# Fitting a nanobody to a DUF4157 domain

The surface this nanobody covered on its target, a DUF4157 domain-containing protein, was a patch of helices and loops rich in tyrosine and leucine, with an arginine at one side. Every structure and outcome here came from a computer model, so all binding is predicted rather than measured.

Target: MKIVQNKLIPPKGFIAITLFGVVFARKELNETSKNHEAIHVKQGNEMLWVFFYLWYCIEWLIRLIQYRDKMLAYYNISFEREAYINQLDDEYLIKRKLFSWIKYL

Starting nanobody: EVQLVESGGGLVQAGGSLRLFCAASGFTDEYYVMAWLRQAPGKRREWVALILDDRFTSYADSVKDRFTISRDNAKNTVSLQMNSLKPEDTAIYFCARLTPSEPPLWGQGTQVTVSS

Modelled complex:
């Protein structure tokens, strides 16, 4: 997993974002944040990245209608649910099966 | 200013039950992801349970089926029901808030001691 530390990406309020297998971080990531973004790398790779972003956007819009709040919608995207609920488990990436995000729909 | 305060710890016999509480003050709707972690003497801090909402919870293998994390939005609290306690569960238990911005917010911790 490649991490590019910079001051521009992601937007303020977020410490890191994963784009096409590359993690852009505003500062040095701790192990929890690294694990969170590594889960997104697994999701993107198995979805061939284009489908990952398409599904991400579609689901965010559905959750936005459901929750009427941008941050609640974000937290409730299946990809983000998987990443948040497993980011504290150091062994999750070893155990993760393909398309595990489907369980978080 | 957001603060987390853990309570409910104590001494309990093996096989017993205990319920921990995490009270949050200064919360906004941004406190969606909450967790319980523990640190036993001489060991690293390890995660125990995590909750997004009532449908999406996660547990360490060592506590699965014995511990239940839940939240009460009306009281702005997160709790950890611990059943079938073992001496191995003896630790300081911490409540944590997880957000897209670092670092995590931690409480002071509450001691749980399980005697054999």
């Amino acid at each position: 997993m490649k991490i590019v530390q910079n001051k521009l990406i992601p937007p303020k309020g977020f410490i890191a974002i994963t784009l096409f297998g590359v993690v852009f971080a505003r500062k040095e990531l701790n192990e929890t944040s690294k694990n969170h973004e590594a889960i997104h790398v697994k999701q993107g790779n198995e979805m061939l990245w284009v489908f990952f972003y398409l599904w991400y956007c579609i689901e965010w819009l559905i959750r936005l209608i459901q929750y009427r709040d941008k941050m609640l919608a974000y937290y409730n995207i299946s990809f983000e649910r998987e990443a948040y609920i497993n980011q504290l488990d150091d062994e999750y990436l070893i155990k993760r099966k393909l398309f595990s995000w489907i369980k978080y729909l | 200013e957001v603060q987390l305060v853990e309570s409910g710890g104590g001494l309990v016999q093996a096989g017993g039950s205990l319920r921990l509480f995490c009270a949050a003050s200064g919360f906004t709707d941004e406190y969606y992801v909450m967790a319980w972690l523990r640190q036993a003497p001489g060991k690293r801090r390890e995660w125990v349970a995590l909750i997004l909402d009532d449908r999406f919870t996660s547990y360490a293998d060592s506590v699965k089926d014995r511990f239940t994390i839940s939240r009460d939005n009306a009281k702005n609290t997160v709790s950890l029901q611990m059943n079938s306690l073992k001496p191995e569960d003896t630790a300081i238990y911490f409540c944590a808030r997880l957000t897209p911005s670092e670092p995590p917010l931690w409480g002071q911790g509450t001691q749980v001691t399980v005697s054999s």

Residues are numbered sequentially along each chain, not by an antibody scheme. Mutations always belong to the binder, and the baseline is the best design so far.

Trial 1. Let's talk about F56L and P100D. In CDR2, F56 lay against target R81 and Y104. In CDR3, P100 touched target F14, Y74 and Y75 and shared a backbone hydrogen bond with I15. Predicted binding barely changed, so the baseline stayed. L56 kept only R81, while D100 traded proline's contacts for a backbone hydrogen bond to target Y84, which may have offset the losses.

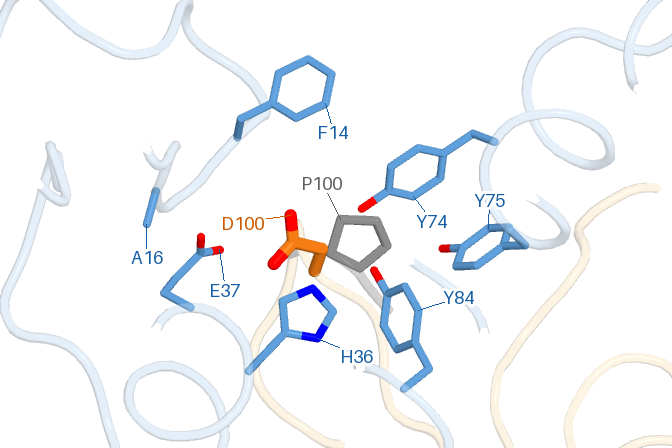
P100D near target F14, Y74, Y75 and Y84, with the old side chain gray, the new one orange and target residues blue. In every panel, a dashed line is a polar contact in that particular model; a bond that most other predictions lack is treated as absent in the text.

Trial 2. T57Q replaced a CDR2 residue that grazed target I85, and S101D a CDR3 residue resting on target G13. Relative to the baseline, the pair left the modelled association about the same and was not kept. Q57 found no lasting partner. D101 added target F14, but binder L50 lost target Y84 and L88, suggesting an even trade.

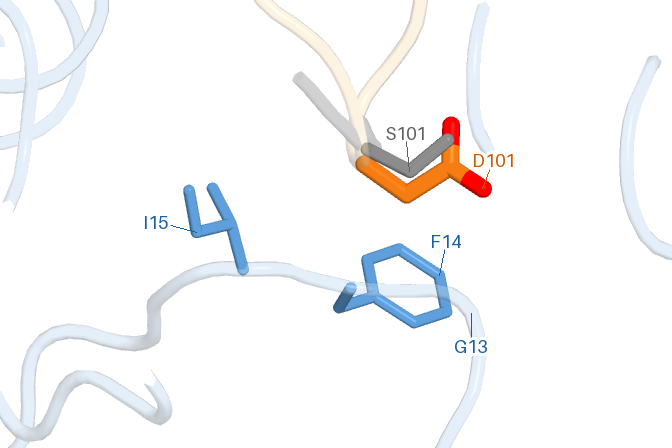
S101D beside target G13, F14 and I15.

Trial 3. Binder A35, in CDR1, only brushed target L88, as T57 did target I85. With A35I and T57Y introduced, binding was expected to stay about level, and the baseline held. The longer I35 reached L88 as binder L98 lost it, perhaps just swapping one hydrophobic contact for another. Y57 remained marginal.

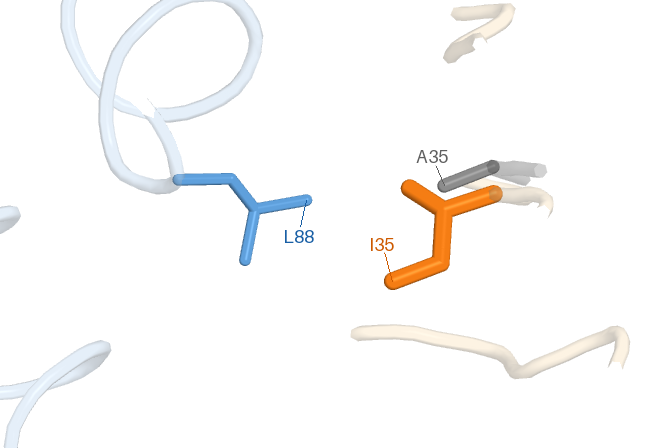
A35I next to target L88.

Trial 4. L50W changed a CDR2 leucine nestled against target Y84, I85 and L88, while T99Y changed a CDR3 threonine skimming target Y75 and Y84. Predicted binding afterward was far worse than the baseline's. The model could not place the binder reliably, leaving no contacts to read. Either large ring may have crowded the interface.

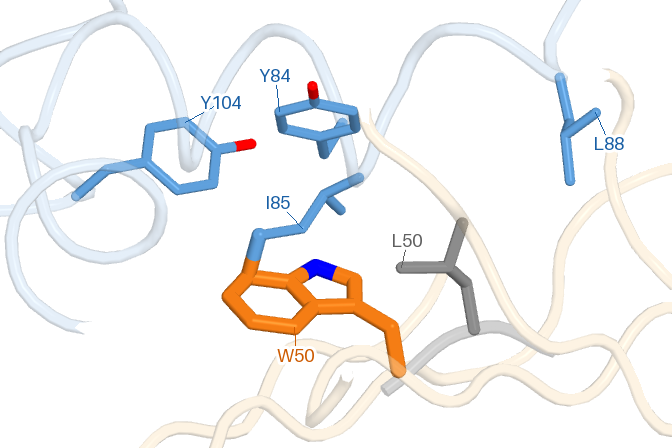
L50W among target Y84, I85, L88 and Y104.

Trial 5. E30W replaced a CDR1 glutamate at the fringe of target Y75, and S101T added a methyl group to the serine on target G13. Introduced together, they were a predicted improvement and became the baseline. W30 made no consistent contact and T101 still sat on G13, so the contacts did not explain the gain.

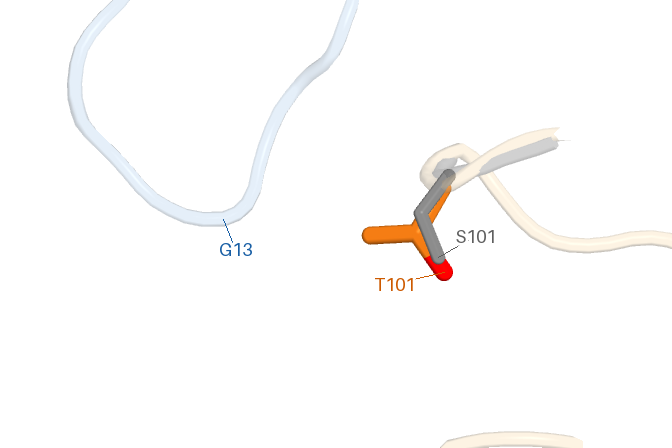
S101T beside target G13.

Trial 6. V33P altered a CDR1 valine lying against target Y75 and Y84. P100A removed the proline that touched target F14 and Y75 and bonded to I15. As a result, predicted affinity rose, and both were carried forward. P33 kept both tyrosines. A100 held F14 and I15, touched target Y74, and made backbone hydrogen bonds to Y75 and Y84. Alanine has the backbone NH that proline lacks, which may have helped, though P33 could also have stiffened CDR1.

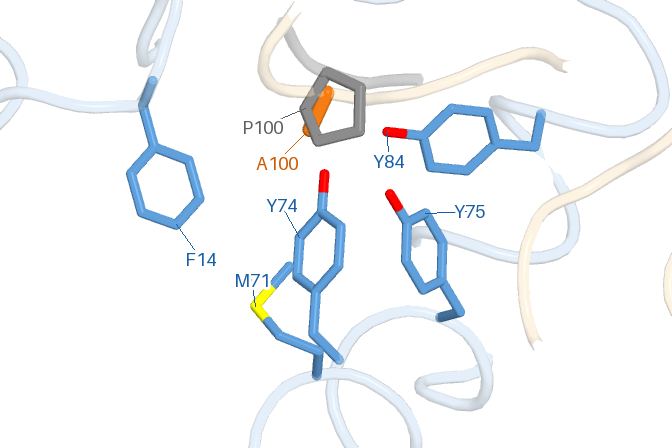
P100A with target F14, M71, Y74, Y75 and Y84.

Trial 7. Next came S58Y and E102W. In CDR2, S58 touched target I85 and hydrogen-bonded to its backbone, while CDR3's E102 hardly reached target I15. The pair badly hurt predicted binding and was dropped. No trustworthy binding arrangement emerged. Tyrosine was probably too long to reproduce serine's close bond, but the tryptophan could also have been responsible.

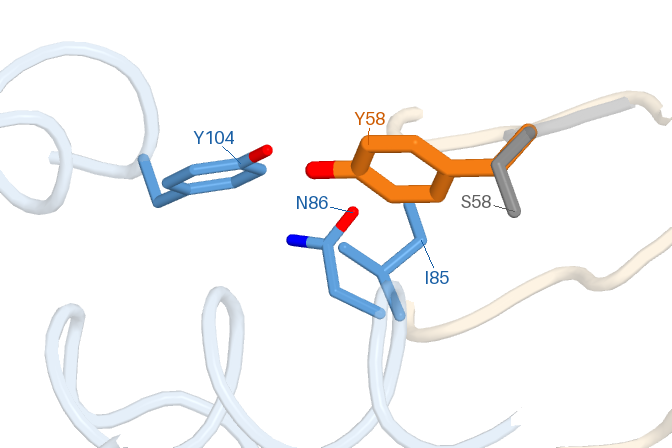
S58Y laid onto the earlier design's pose, near target I85, N86 and Y104.

Trial 8. Y31L replaced a CDR1 ring by now spanning target M71, L72 and Y75. A100V enlarged the alanine bonded to target I15, Y75 and Y84. Compared with the baseline, they weakened the computed association. L31 touched only target Y67 and L72. V100 gained hydrophobic contacts but lost the bonds to I15 and Y84, so a branched side chain may have displaced the loop's backbone.

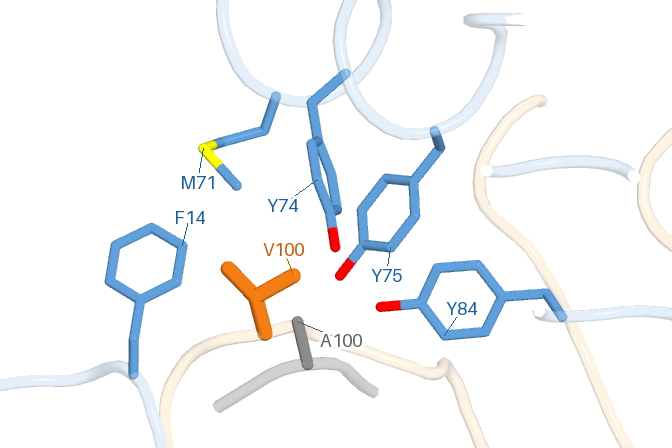
A100V with target F14, M71, Y74, Y75 and Y84.

Trial 9. Binder P33 sat against target Y75 and Y84, and F56 against target R81 and Y104. When P33I and F56L went in, predicted binding weakened, and the baseline stayed. I33 kept both tyrosines, but L56 lost Y104, and binder L50 and A100 lost their links to Y84. That general loosening may explain the decline.

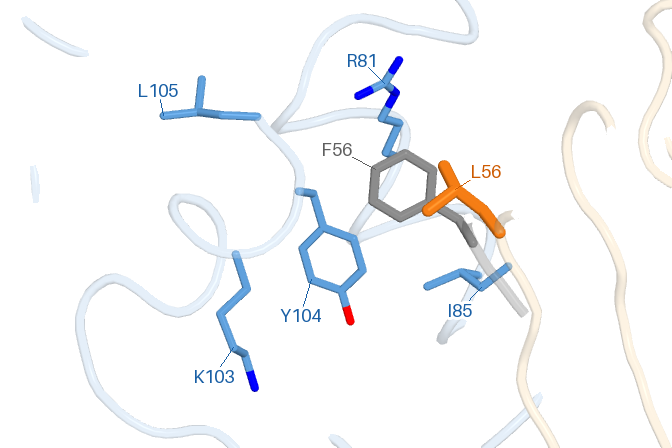
F56L near target R81, I85 and Y104.

Trial 10. P33L changed the same proline on target Y75 and Y84, and L52I a CDR2 leucine on target R81 and I85. Modelled binding afterward was on par with the baseline, which remained. The binder shifted: L33 kept both tyrosines, I52 moved to target Y75 and N76, and binder Y32 hydrogen-bonded to target D69. Framework W47 left target L88 and D89, apparently cancelling any gain.

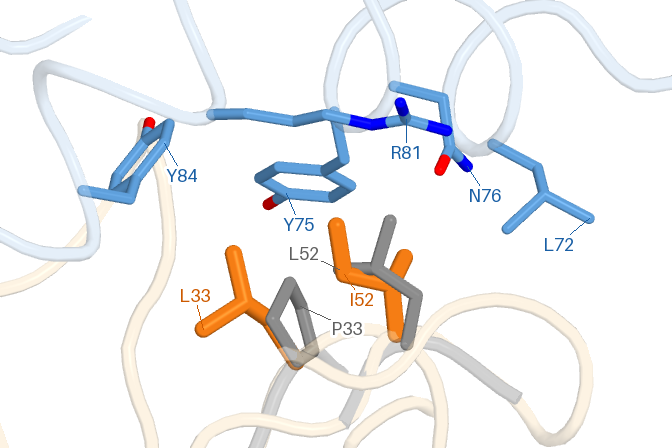
L52I and P33L near target Y75, N76, R81 and Y84, with the old binder laid onto the new pose.

Trial 11. F56L again replaced the ring on target R81 and Y104, while T101S restored serine against target G13. Together they were a predicted setback and were discarded. L56 exchanged Y104 for target I85, and S101 kept G13. Since F56L had been tolerated in trial 1, threonine's methyl may have mattered, although neither mutation was tested alone.

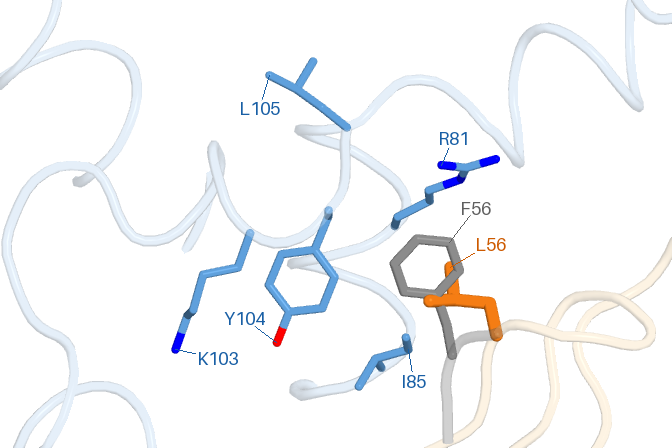
F56L beside target R81, I85 and Y104.

Trial 12. Y31D put an acid in place of the ring covering target M71, L72 and Y75. L98V shortened a CDR3 residue loosely adjoining target Y75, Q87 and L88. With these mutations, predicted affinity was lost, and the baseline held. V98 reached target Y84, but D31 merely grazed target Y67 and L72. As in trial 8, this largely nonpolar patch seemed to suit a broad ring.

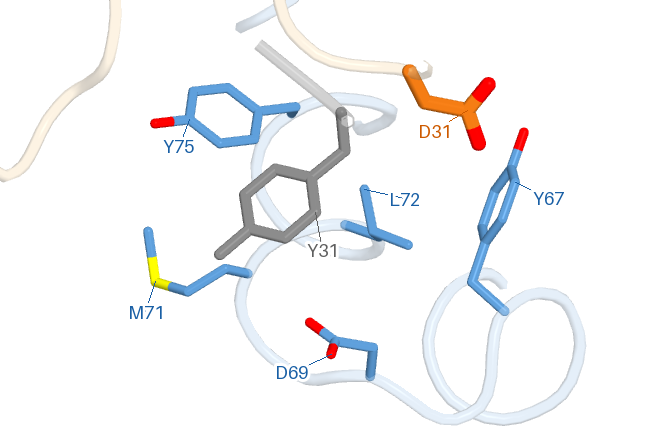
Y31D near target Y67, D69, M71, L72 and Y75.

Trial 13. Consider R55F and L98N. CDR2's R55 sat near another positive charge, target R81, while L98 lightly touched target Y75, Q87 and L88. Predicted binding suffered greatly, and the pair was dropped. The model settled on no dependable complex. Any relief from charge repulsion was perhaps outweighed by losing leucine's hydrophobic bulk.

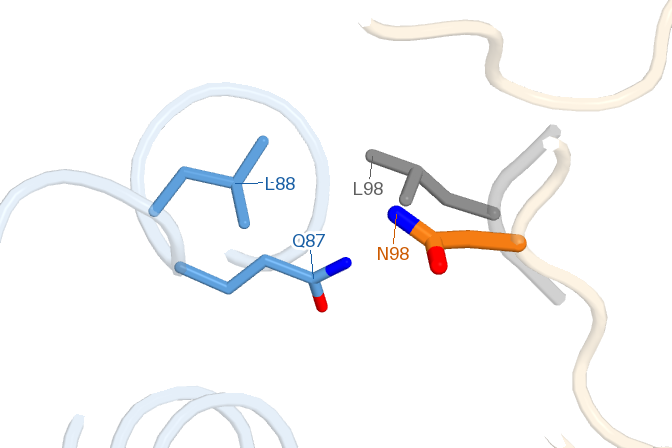
L98N beside target Q87 and L88.

Trial 14. L50M replaced the leucine on target Y84, I85 and L88. A100N replaced the alanine touching target F14 and Y74 and bonded to I15, Y75 and Y84. Relative to the baseline, they strengthened the predicted association, and both were kept. Flexible M50 lay against target I85 and Q87. N100 retained the bonds to I15 and Y84 and added others to target S33, H36 and E37. An amide both donates and accepts hydrogen bonds, plausibly suiting this polar cluster better than trial 1's aspartate, whose charge matched E37's. M50 may have contributed too.

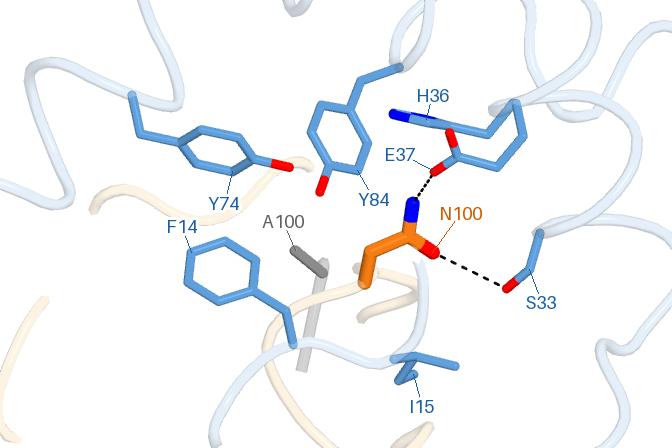
A100N with target I15, S33, H36, E37 and Y84.

Trial 15. Binder F56 still rested on target R81 and Y104, and T57 barely reached target I85. Once F56L and T57A were introduced, expected binding stayed about the same, as did the baseline. L56 touched I85 and Y104, and A57 remained peripheral. Binder D54 formed a salt bridge with R81, possibly compensating for the missing ring.

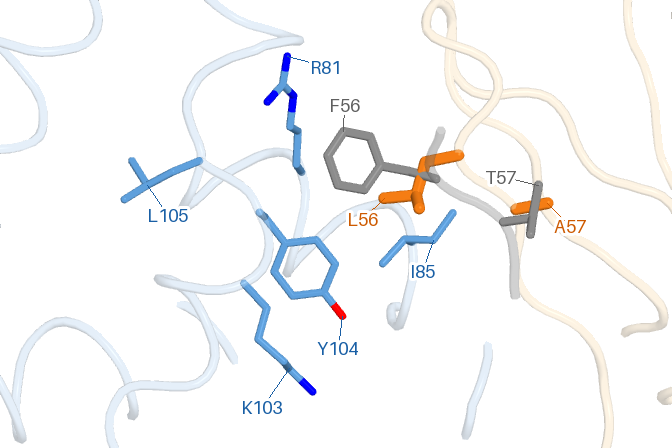
F56L and T57A near target R81, I85 and Y104.

Trial 16. D53Q lengthened a CDR2 residue at the edge of target N76, and S58V removed the hydroxyl bonded to target I85's backbone. Computed binding afterward was far below the baseline's, and neither was kept. Q53 hydrogen-bonded to N76, but V58 touched I85 without bonding, and binder Y31 lost target M71 and Y75. Together with trial 7, this suggested that serine's hydrogen bond was an anchor.

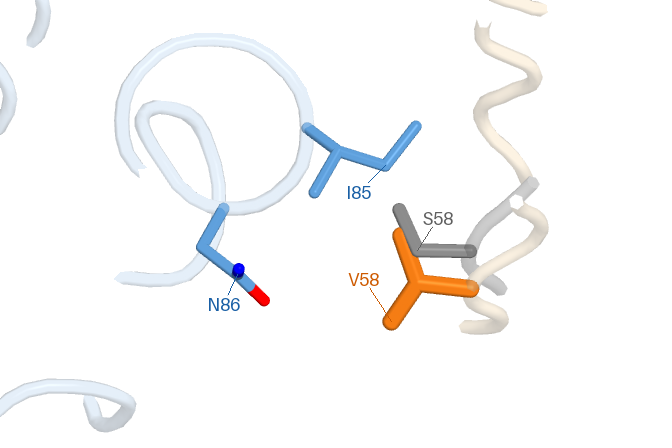
S58V beside target I85 and N86.

The best design came from trial 14 and carried E30W, V33P, L50M, P100N and S101T. Its predicted binding was far better than the starting nanobody's, with moderate confidence in the modelled interface.

Final nanobody: EVQLVESGGGLVQAGGSLRLFCAASGFTDWYYPMAWLRQAPGKRREWVAMILDDRFTSYADSVKDRFTISRDNAKNTVSLQMNSLKPEDTAIYFCARLTNTEPPLWGQGTQVTVSS

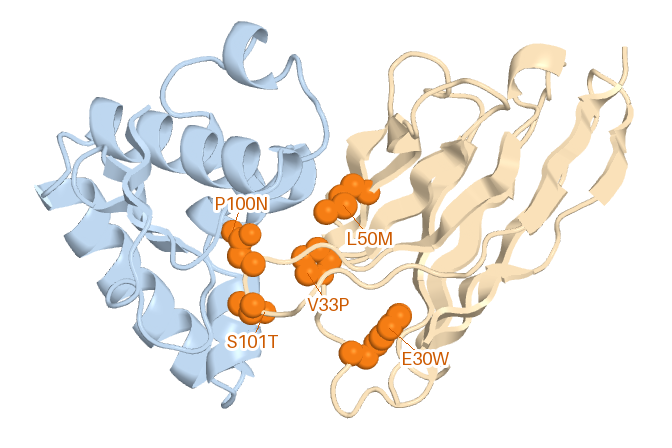
The final complex, with the target pale blue, the binder pale orange and side chains that differ from the start as orange spheres.

What did this target want? Mutations came in pairs, so individual preferences remain inferences. The predictions favored asparagine at binder position 100, reaching target S33, H36 and E37 while its backbone held I15. They favored serine at 58 for target I85's backbone, tyrosine at 31 over target M71, L72 and Y75, and proline at 33 against target Y75 and Y84. Methionine at 50, leucine at 98 and threonine at 101 completed the preferred set, while 57 was tolerant and leucine at 56 brought no evident advantage over phenylalanine. The predictions argued against a bulky ring at 50, smaller residues at 31 or 98, and giving up the hydrogen bond at 58.